Engineer: The target is pyridoxamine 5'-phosphate oxidase: MINININLYTSEVINMKLTEEMKELVKTELAYIATADNEGNPNVGPKRTMRVLDDTHLIFCENTDGKHHANIKANGKISVTFIQREKNFGFRFDGIAKSYTDEEHMELAKEKAGVRPKAAAVIIEIKTIYTMASGPKAGKLYVEE

The starting antibody Fv, numbered sequentially along each chain, is: VH: QVQLQESGPGLVKPSETLSLTCTVSGFSLSEYALHWVRQAPGKGLEWLGVIFPGSKTTYNTPFTSRLTISVDTSKNQFSLKLSSVTAADTAVYYCARRHHTDEEHWGQGTLVTVSS VL: EIVLTQSPDFQSVTPKEKVTITCRASQSVSSYLHWYQQKPDQSPKLLIKHATELESGIPSRFSGSGSGTDFTLTINSLEAEDAATYYCQQLKGFPWTFGQGTKLEIK

Predicted complex (target, then binder):
Amino acid sequence: MINININLYTSEVINMKLTEEMKELVKTELAYIATADNEGNPNVGPKRTMRVLDDTHLIFCENTDGKHHANIKANGKISVTFIQREKNFGFRFDGIAKSYTDEEHMELAKEKAGVRPKAAAVIIEIKTIYTMASGPKAGKLYVEE
Amino acid sequence: QVQLQESGPGLVKPSETLSLTCTVSGFSLSEYALHWVRQAPGKGLEWLGVIFPGSKTTYNTPFTSRLTISVDTSKNQFSLKLSSVTAADTAVYYCARRHHTDEEHWGQGTLVTVSS
Amino acid sequence: EIVLTQSPDFQSVTPKEKVTITCRASQSVSSYLHWYQQKPDQSPKLLIKHATELESGIPSRFSGSGSGTDFTLTINSLEAEDAATYYCQQLKGFPWTFGQGTKLEIK
């Protein structure tokens, strides 16, 4: 049994990197994203094309050009969660999303997700990672140790 | 920390193949789009092509029959081969990487002269 | 292919004056346009990304404006070190294309 030491403080800028465990969850679990407009009205839904872009970024295909995309263009605020239901465990990634319609980013999204976006390529810079679990780790800031 | 460096012969004979290598450090080639751009002496910049993480390439139209861009991740290198060169291919050749957040890095460039 | 036409090709300017360089695209590039500065024997240096965003470390006397097809690079109060060739580049689609360049010289 490995105890994870969770610091209660400081959300100062740290270089948050995806661990191999996190990358496996992105590979195997359906992503759910949350966005909000500038008035704070939330929107939540799944994104089947969410993939690891690099150690600090996720990428997905925006296909519907709906509320999530409008919220992302307005403020970029996003939260992404991956949960292993059987283990009652996962991660939440809070970050800033940027939307791209140029051919370079559209092709990058196609290479990562296996399909070309219908509306835009969306890239998320991960700012903060939280453990999603039952028990004492619930909602705690992820700390590498 | 991100660095790109072009290397290859400075002189190539007409009708031969121009071969250049871009050696990189500070990032993983397998996660980025990688570009070649050239500049003929006294002229403007000309984009040649790109290779994506899946090894898909897109070339500028005049070069589709002569240009090959490839990646060797084990050597941290990507390469350009341009066949059947003429004096019109004399240029400084740059390799470049664009980060997906629009940060970009260019090599210093290497002059290739096509002459008998 | 998206053609970028810069104006002027060449300009001789007095230090401290305002300089404008224009770039016109043959079709909309949205905001996917960059401005570069290039000095002799150097790689191009990014000044402005996405039409209006000043790159980190670039002096605030540089600014960009425009969207769609008409773009402007402005240098407020020209410095001697700004003598260079300036290029616009569109990144909306492949092939990437560059303007023909605008050479600035100091009087």
């Amino acid at each position: 049994m490995i105890n994870i030491n969770i610091n209660l403080y400081t959300s100062e800028v740290i270089n948050m990197k995806l661990t191999e465990e996190m990358k496996e969850l992105v590979k195997t679990e359906l992503a759910y994203i949350a966005t909000a407009d500038n008035e704070g009205n939330p929107n939540v839904g799944p994104k089947r094309t969410m993939r690891v872009l690099d150690d600090t970024h996720l990428i997905f295909c925006e296909n519907t050009d709906g509320k999530h995309h409008a919220n992302i263009k307005a403020n970029g605020k996003i939260s992404v969660t991956f949960i292993q239901r059987e283990k009652n465990f996962g991660f939440r990634f809070d970050g800033i999303a940027k939307s791209y319609t140029d051919e370079e980013h559209m092709e990058l999204a196609k290479e990562k997700a296996g399909v070309r976006p219908k509306a835009a390529a969306v890239i998320i810079e991960i700012k903060t990672i939280y453990t999603m679990a039952s028990g004492p780790k619930a909602g705690k800031l992820y700390v590498e140790e | 920390q991100v660095q790109l460096q072009e290397s290859g012969p400075g002189l190539v004979k007409p009708s031969e193949t121009l071969s250049l290598t871009c050696t990189v450090s500070g990032f993983s080639l397998s996660e980025y789009a990688l570009h070649w751009v050239r500049q003929a002496p006294g002229k403007g910049l000309e984009w040649l092509g790109v290779i994506f993480p899946g090894s898909k390439t897109t070339y500028n139209t005049p070069f589709t029959s002569r240009l090959t861009i490839s990646v060797d991740t084990s050597k941290n290198q990507f390469s350009l081969k341009l066949s059947s060169v003429t004096a019109a291919d004399t240029a400084v050749y740059y390799c470049a990487r664009r980060h997906h957040t629009d940060e970009e890095h260019w090599g210093q460039g290497t002059l290739v002269t096509v002459s008998s | 292919e998206i053609v970028l036409t810069q104006s002027p090709d060449f300009q001789s300017v007095t230090p401290k004056e305002k300089v404008t360089i224009t770039c016109r695209a043959s079709q909309s590039v949205s905001s996917y346009l960059h401005w570069y500065q290039q000095k002799p024997d150097q790689s191009p240096k990014l000044l402005i990304k996405h039409a209006t965003e000043l790159e980190s470390g670039i002096p605030s006397r540089f600014s960009g404006s425009g969207s769609g097809t008409d773009f402007t690079l402005t240098i407020n109060s020209l410095e001697a070190e700004d003598a260079a060739t300036y290029y616009c580049q569109q990144l909306k689609g492949f092939p990437w294309t560059f303007g023909q360049g605008t050479k600035l010289e100091i009087k």

Analyst: All structures and binding effects here are predicted by computation rather than measured.

Engineer: The first trial is VH D102E/VL Y32F. VH Asp102 forms a salt bridge with target Lys98, while VL Tyr32 hydrogen-bonds to the backbone of target Thr101. What happens?

Analyst: It comes out far behind in the prediction, with no reliable pose. Losing the tyrosine hydroxyl or lengthening the acid could be responsible.

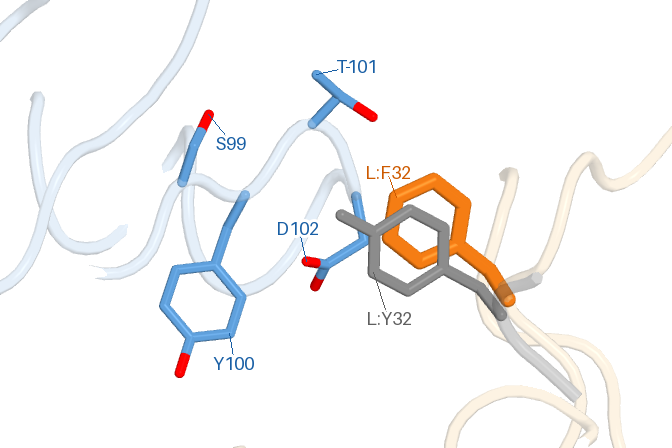
VL Y32F overlaid on the parent's pose, with the old side chain gray, the new one orange and target Ser99 to Asp102 blue. These views use one predicted model apiece and draw its polar contacts as dashes; the text goes by what most predictions agree on, which may be fewer bonds.

Engineer: What about VH S55G/VL S30E? Neither serine has a steady target contact.

Analyst: The pair is expected to enhance affinity and becomes the parent. VL Glu30 hydrogen-bonds to target Thr101, a plausible gain, though VH Gly55, grazing target Glu111, may contribute.

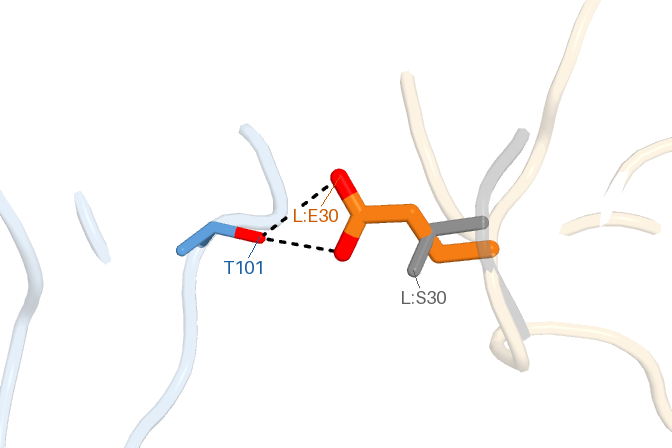
VL S30E beside target Thr101.

Engineer: And VH H100W/VL F94L? VH His100 rests against target Leu53, His57 and Ile123, and VL Phe94 against target Glu103 and Glu104.

Analyst: This is less likely to bind, by the model. The tryptophan reaches target Leu108 but leaves His57, while the leucine loses target Glu104 and the backbone hydrogen bond to Glu103. Either change could hurt.

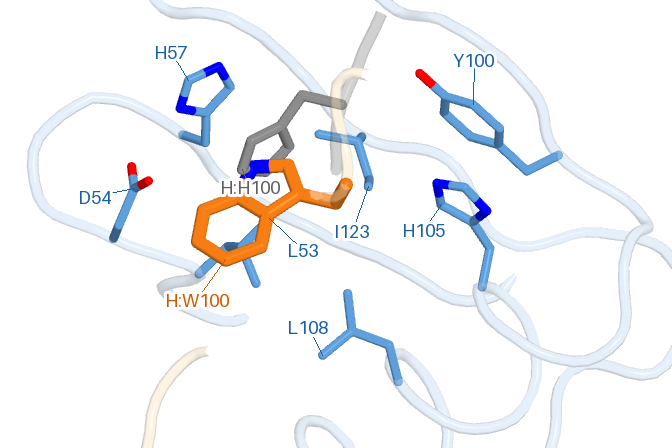
VH H100W among target Leu53, His57, Leu108 and Ile123.

Engineer: In VH Y32H/F52K, the tyrosine hydrogen-bonds to target Asp54, and the phenylalanine lies against target Glu104, Glu107 and Glu111. How does it fare?

Analyst: About level in the prediction, so the parent stays. A salt bridge from VH Lys52 to target Glu107 may offset the lost packing and hydrogen bonds.

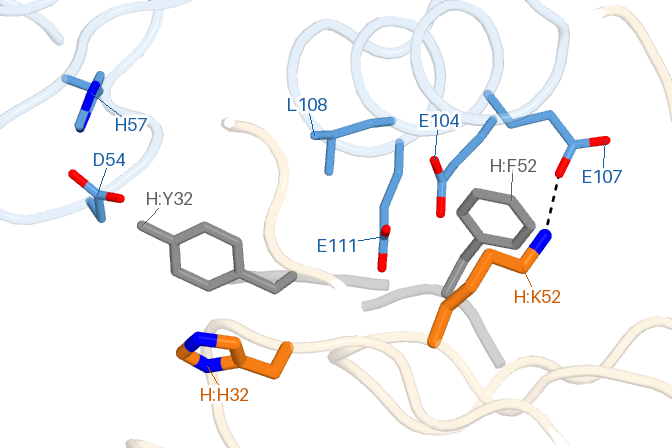
VH Y32H/F52K with target Asp54, Glu104, Glu107 and Glu111.

Engineer: VH R98K/VL F94L replaces VL Phe94 again, along with the arginine that forms salt bridges with target Asp102 and Glu104. The result?

Analyst: It is expected to reduce affinity. VH Lys98 only brushes target Glu104, and VL Leu94 loses that residue. Lysine keeps the charge, but may lack arginine's reach and bonding geometry.

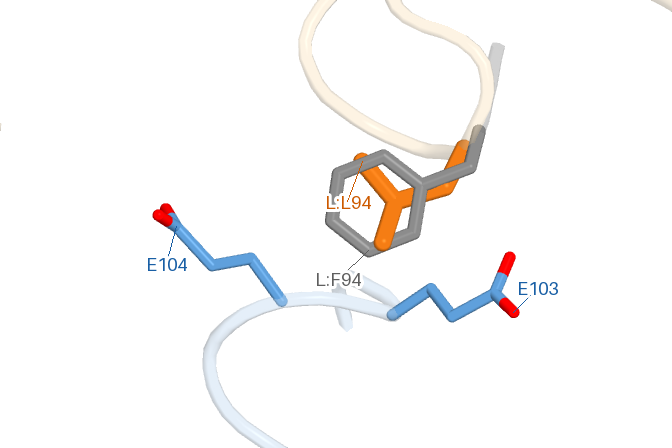
VL F94L beside target Glu103 and Glu104.

Engineer: How about VH F52N/R98H, where both old side chains contact target Glu104?

Analyst: The prediction puts it far behind. VH Asn52 hydrogen-bonds to target Glu111, and VH His98 to target Glu104. These bonds probably cannot replace aromatic packing and salt bridges, histidine being mostly neutral.

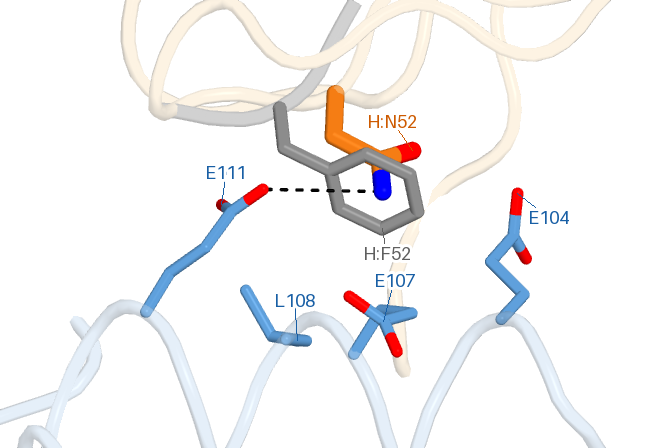
VH F52N near target Glu104, Glu107, Leu108 and Glu111.

Engineer: Next is VH P53L/T101D. The proline sits against target Leu108, and the threonine skims target Lys98 and Tyr100.

Analyst: It is far less likely to bind, by the model. No dependable pose emerges, so contacts cannot explain why.

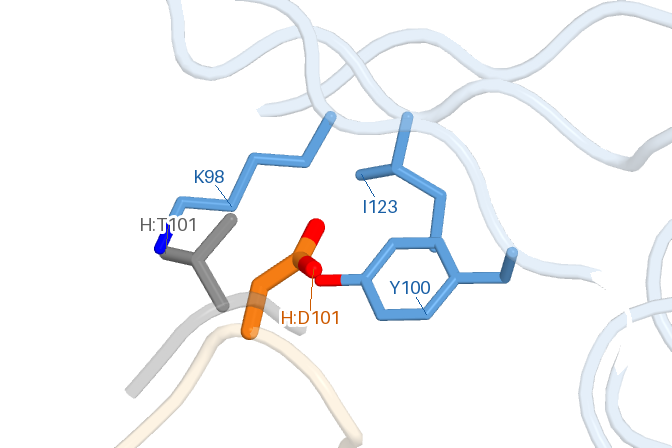
VH T101D overlaid on the parent's pose near target Lys98, Tyr100 and Ile123.

Engineer: What of VH H100L/VL K92I? The histidine contacts target Leu53, His57 and Ile123, and the lysine hydrogen-bonds to target Thr101.

Analyst: It comes out ahead in the prediction and becomes the parent. VH Leu100 nestles into a largely hydrophobic patch including target Leu53, Ile59, Leu108 and Ile123. VH Glu31 trades nearby acids for a salt bridge with target Lys112. Both may help, while VL Ile92 keeps only a backbone hydrogen bond to target Glu103.

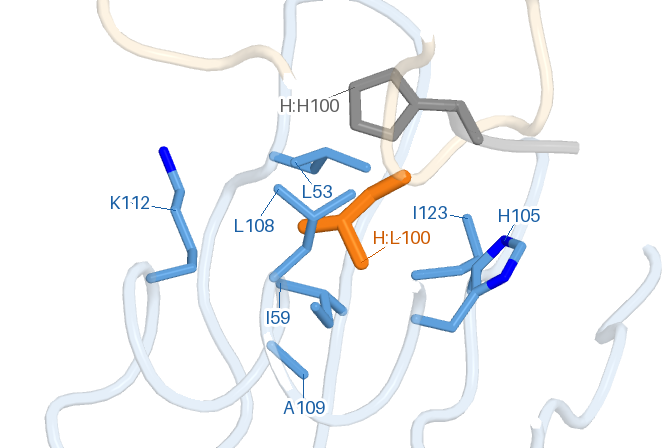
VH H100L, with the old binder overlaid on the new pose, among target Leu53, Ile59, Leu108 and Ile123.

Engineer: VH F52R/L100T changes that leucine and the phenylalanine now touching target Glu104, Glu107 and Leu108. What follows?

Analyst: It is expected to reduce affinity sharply. VH Arg52 hardly reaches target Glu104, and VH Thr100 retains only target His105 and Leu108. Lost packing is the likely cause.

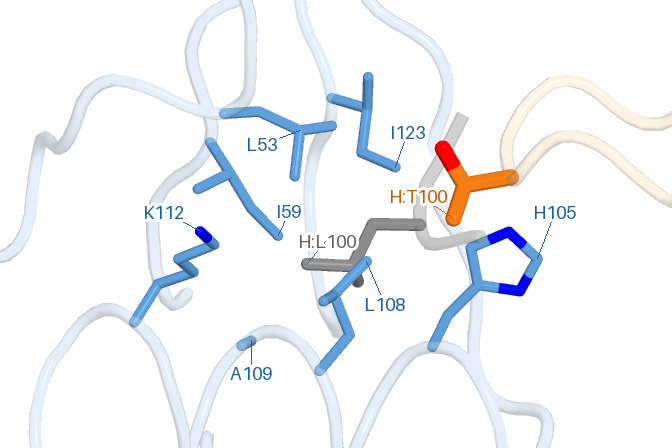
VH L100T among target Leu53, His105, Leu108 and Ile123.

Engineer: And VH A33F/L100H? The alanine touches target Glu104 and Leu108, and the leucine occupies the hydrophobic patch.

Analyst: This is more likely to bind, by the model, and is the new parent. VH Phe33 meets the same residues as alanine, perhaps covering them more fully. VH His100 returns to target His57 and hydrogen-bonds to target Asp54. Neither mutation can be credited alone.

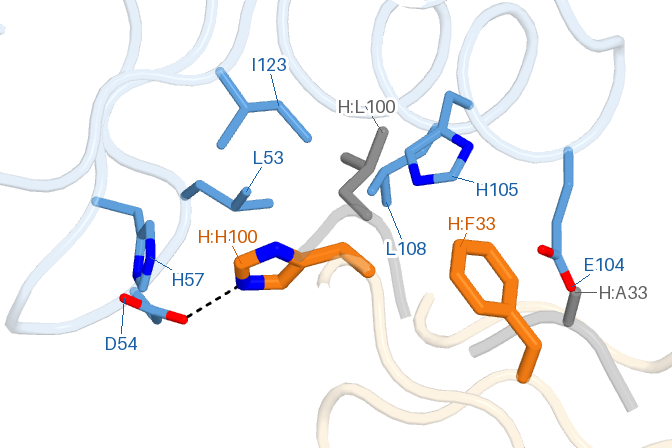
VH A33F/L100H with target Asp54, His57, Glu104 and Leu108.

Engineer: In VH G54R/H99N, the glycine's backbone hydrogen-bonds to target Glu111, and the histidine grazes target Asp54. How does that compare?

Analyst: It falls behind in the prediction. VH Arg54 bonds to the backbone of target Glu111, but VH Asn99 has no steady contact and VH Pro53 loses target Leu108. Replacing glycine may shift the loop.

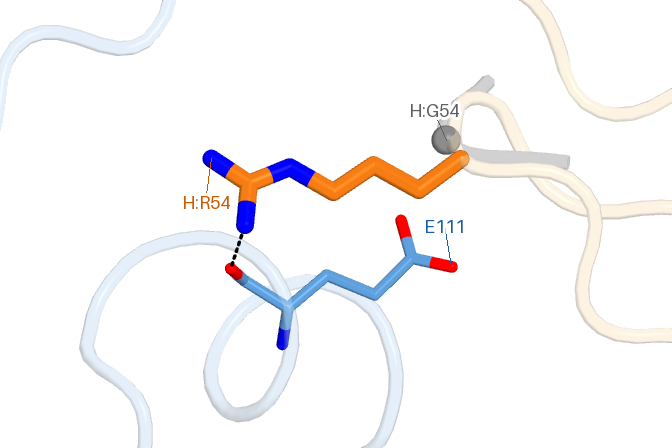
VH G54R beside target Glu111.

Engineer: What about VH D102I/VL W96H? The aspartate sits near the like charge of target Glu104, which the tryptophan touches.

Analyst: The pair is expected to reduce affinity. VH Ile102 meets target Tyr100, but VL His96 scarcely contacts target Glu104, and VH Arg98 loses its salt bridge there. Those losses probably outweigh any relief from repulsion.

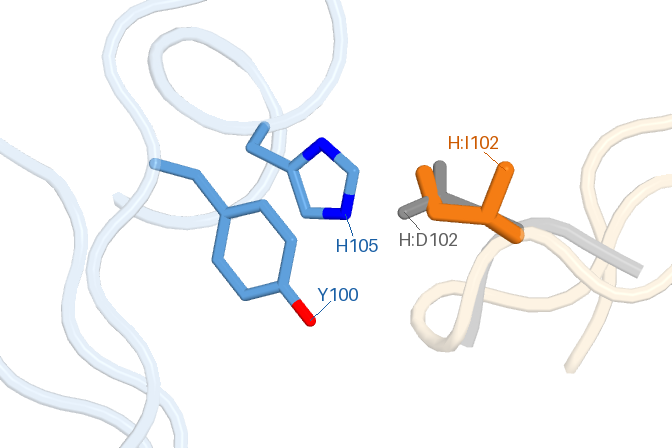
VH D102I near target Tyr100 and His105.

Engineer: Then comes VH K56E/VL I92N. The lysine forms a salt bridge with target Glu107, and the isoleucine bonds to target Glu103, backbone to backbone.

Analyst: By the model, binding is much less likely. VL Asn92 keeps the backbone bond, whereas VH Glu56 loses the bridge and lies against target Glu111. Another acid likely suits this acidic helix poorly.

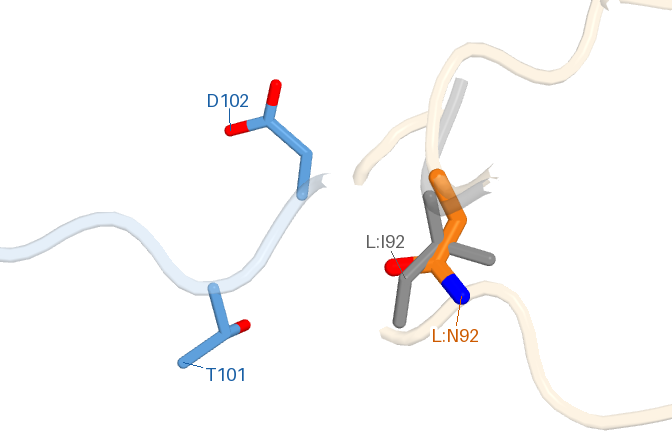
VL I92N near target Thr101 and Asp102.

Engineer: VH K56Y/VL L91R replaces the same lysine, plus a leucine lightly touching target Asp102. What happens?

Analyst: It lands far behind in the prediction, without a trustworthy pose. Removing the lysine's charge may matter, but so may adding the arginine.

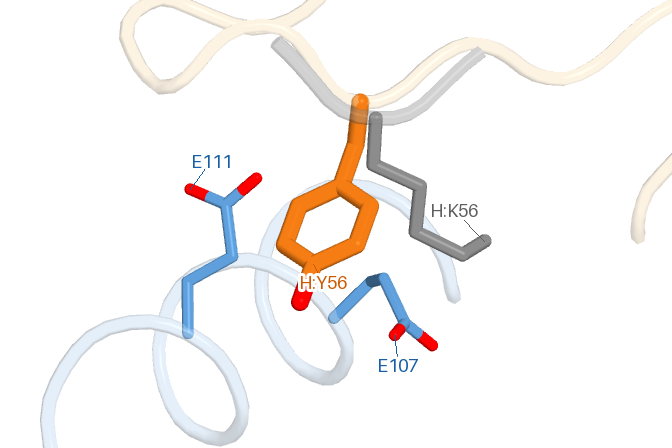
VH K56Y overlaid on the parent's pose near target Glu107 and Glu111.

Engineer: And VH E31R/P53L? The glutamate lies near target Asp54, and the proline against target Leu108.

Analyst: Predicted affinity is about unchanged, so the parent stays. VH Arg31 finds no steady partner, and VH Leu53 keeps target Leu108. This hints that VH T101D drove the earlier loss with P53L, although the parent differs.

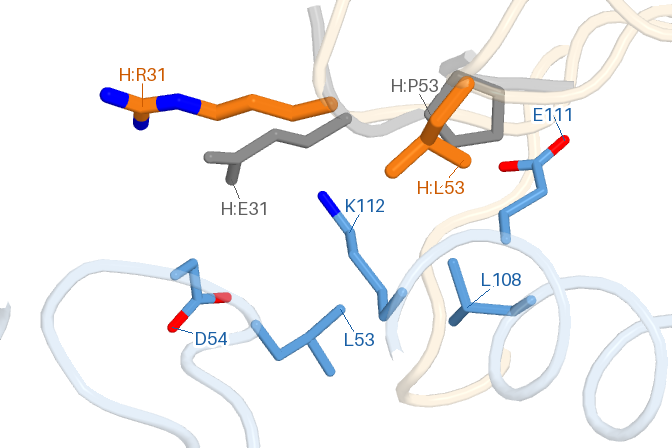
VH E31R/P53L with target Asp54, Leu108 and Lys112.

Engineer: Which design is best overall?

Analyst: The one carrying VH A33F/S55G and VL S30E/K92I, far ahead of the start in the prediction and with a confidently modelled interface: VH: QVQLQESGPGLVKPSETLSLTCTVSGFSLSEYFLHWVRQAPGKGLEWLGVIFPGGKTTYNTPFTSRLTISVDTSKNQFSLKLSSVTAADTAVYYCARRHHTDEEHWGQGTLVTVSS VL: EIVLTQSPDFQSVTPKEKVTITCRASQSVESYLHWYQQKPDQSPKLLIKHATELESGIPSRFSGSGSGTDFTLTINSLEAEDAATYYCQQLIGFPWTFGQGTKLEIK

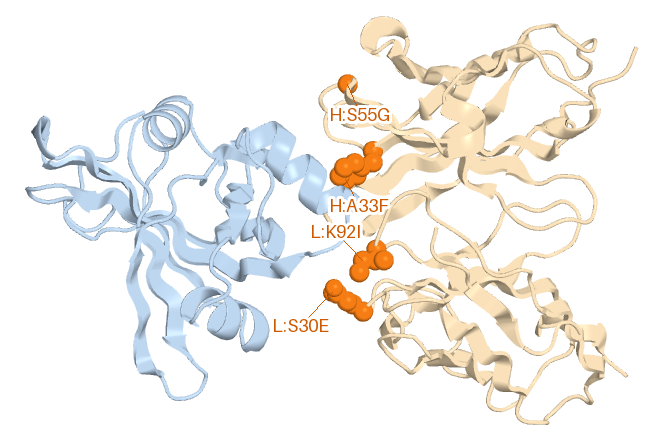
The final complex, with the target pale blue, the binder pale orange and side chains differing from the start as orange spheres.

Engineer: What does this target want from a binder?

Analyst: The predictions favor aromatic packing and well-placed positive charge along its acidic helix. VH Arg98 pairs with target Glu104, and VH Lys56 with target Glu107. VH Phe33, VH Phe52, VL Phe94 and VL Trp96 surround target Glu104, and VH His35 hydrogen-bonds to it. They also favor histidine or leucine at VH 100, against target Leu53 and Ile123, and hydrogen-bonding partners for target Thr101, such as VL Glu30 and Tyr32.

They disfavor losing those salt bridges, shrinking the VL aromatics, replacing VH Gly54 with arginine, or putting threonine or tryptophan at VH 100. Because the mutations come in pairs, each preference remains an inference.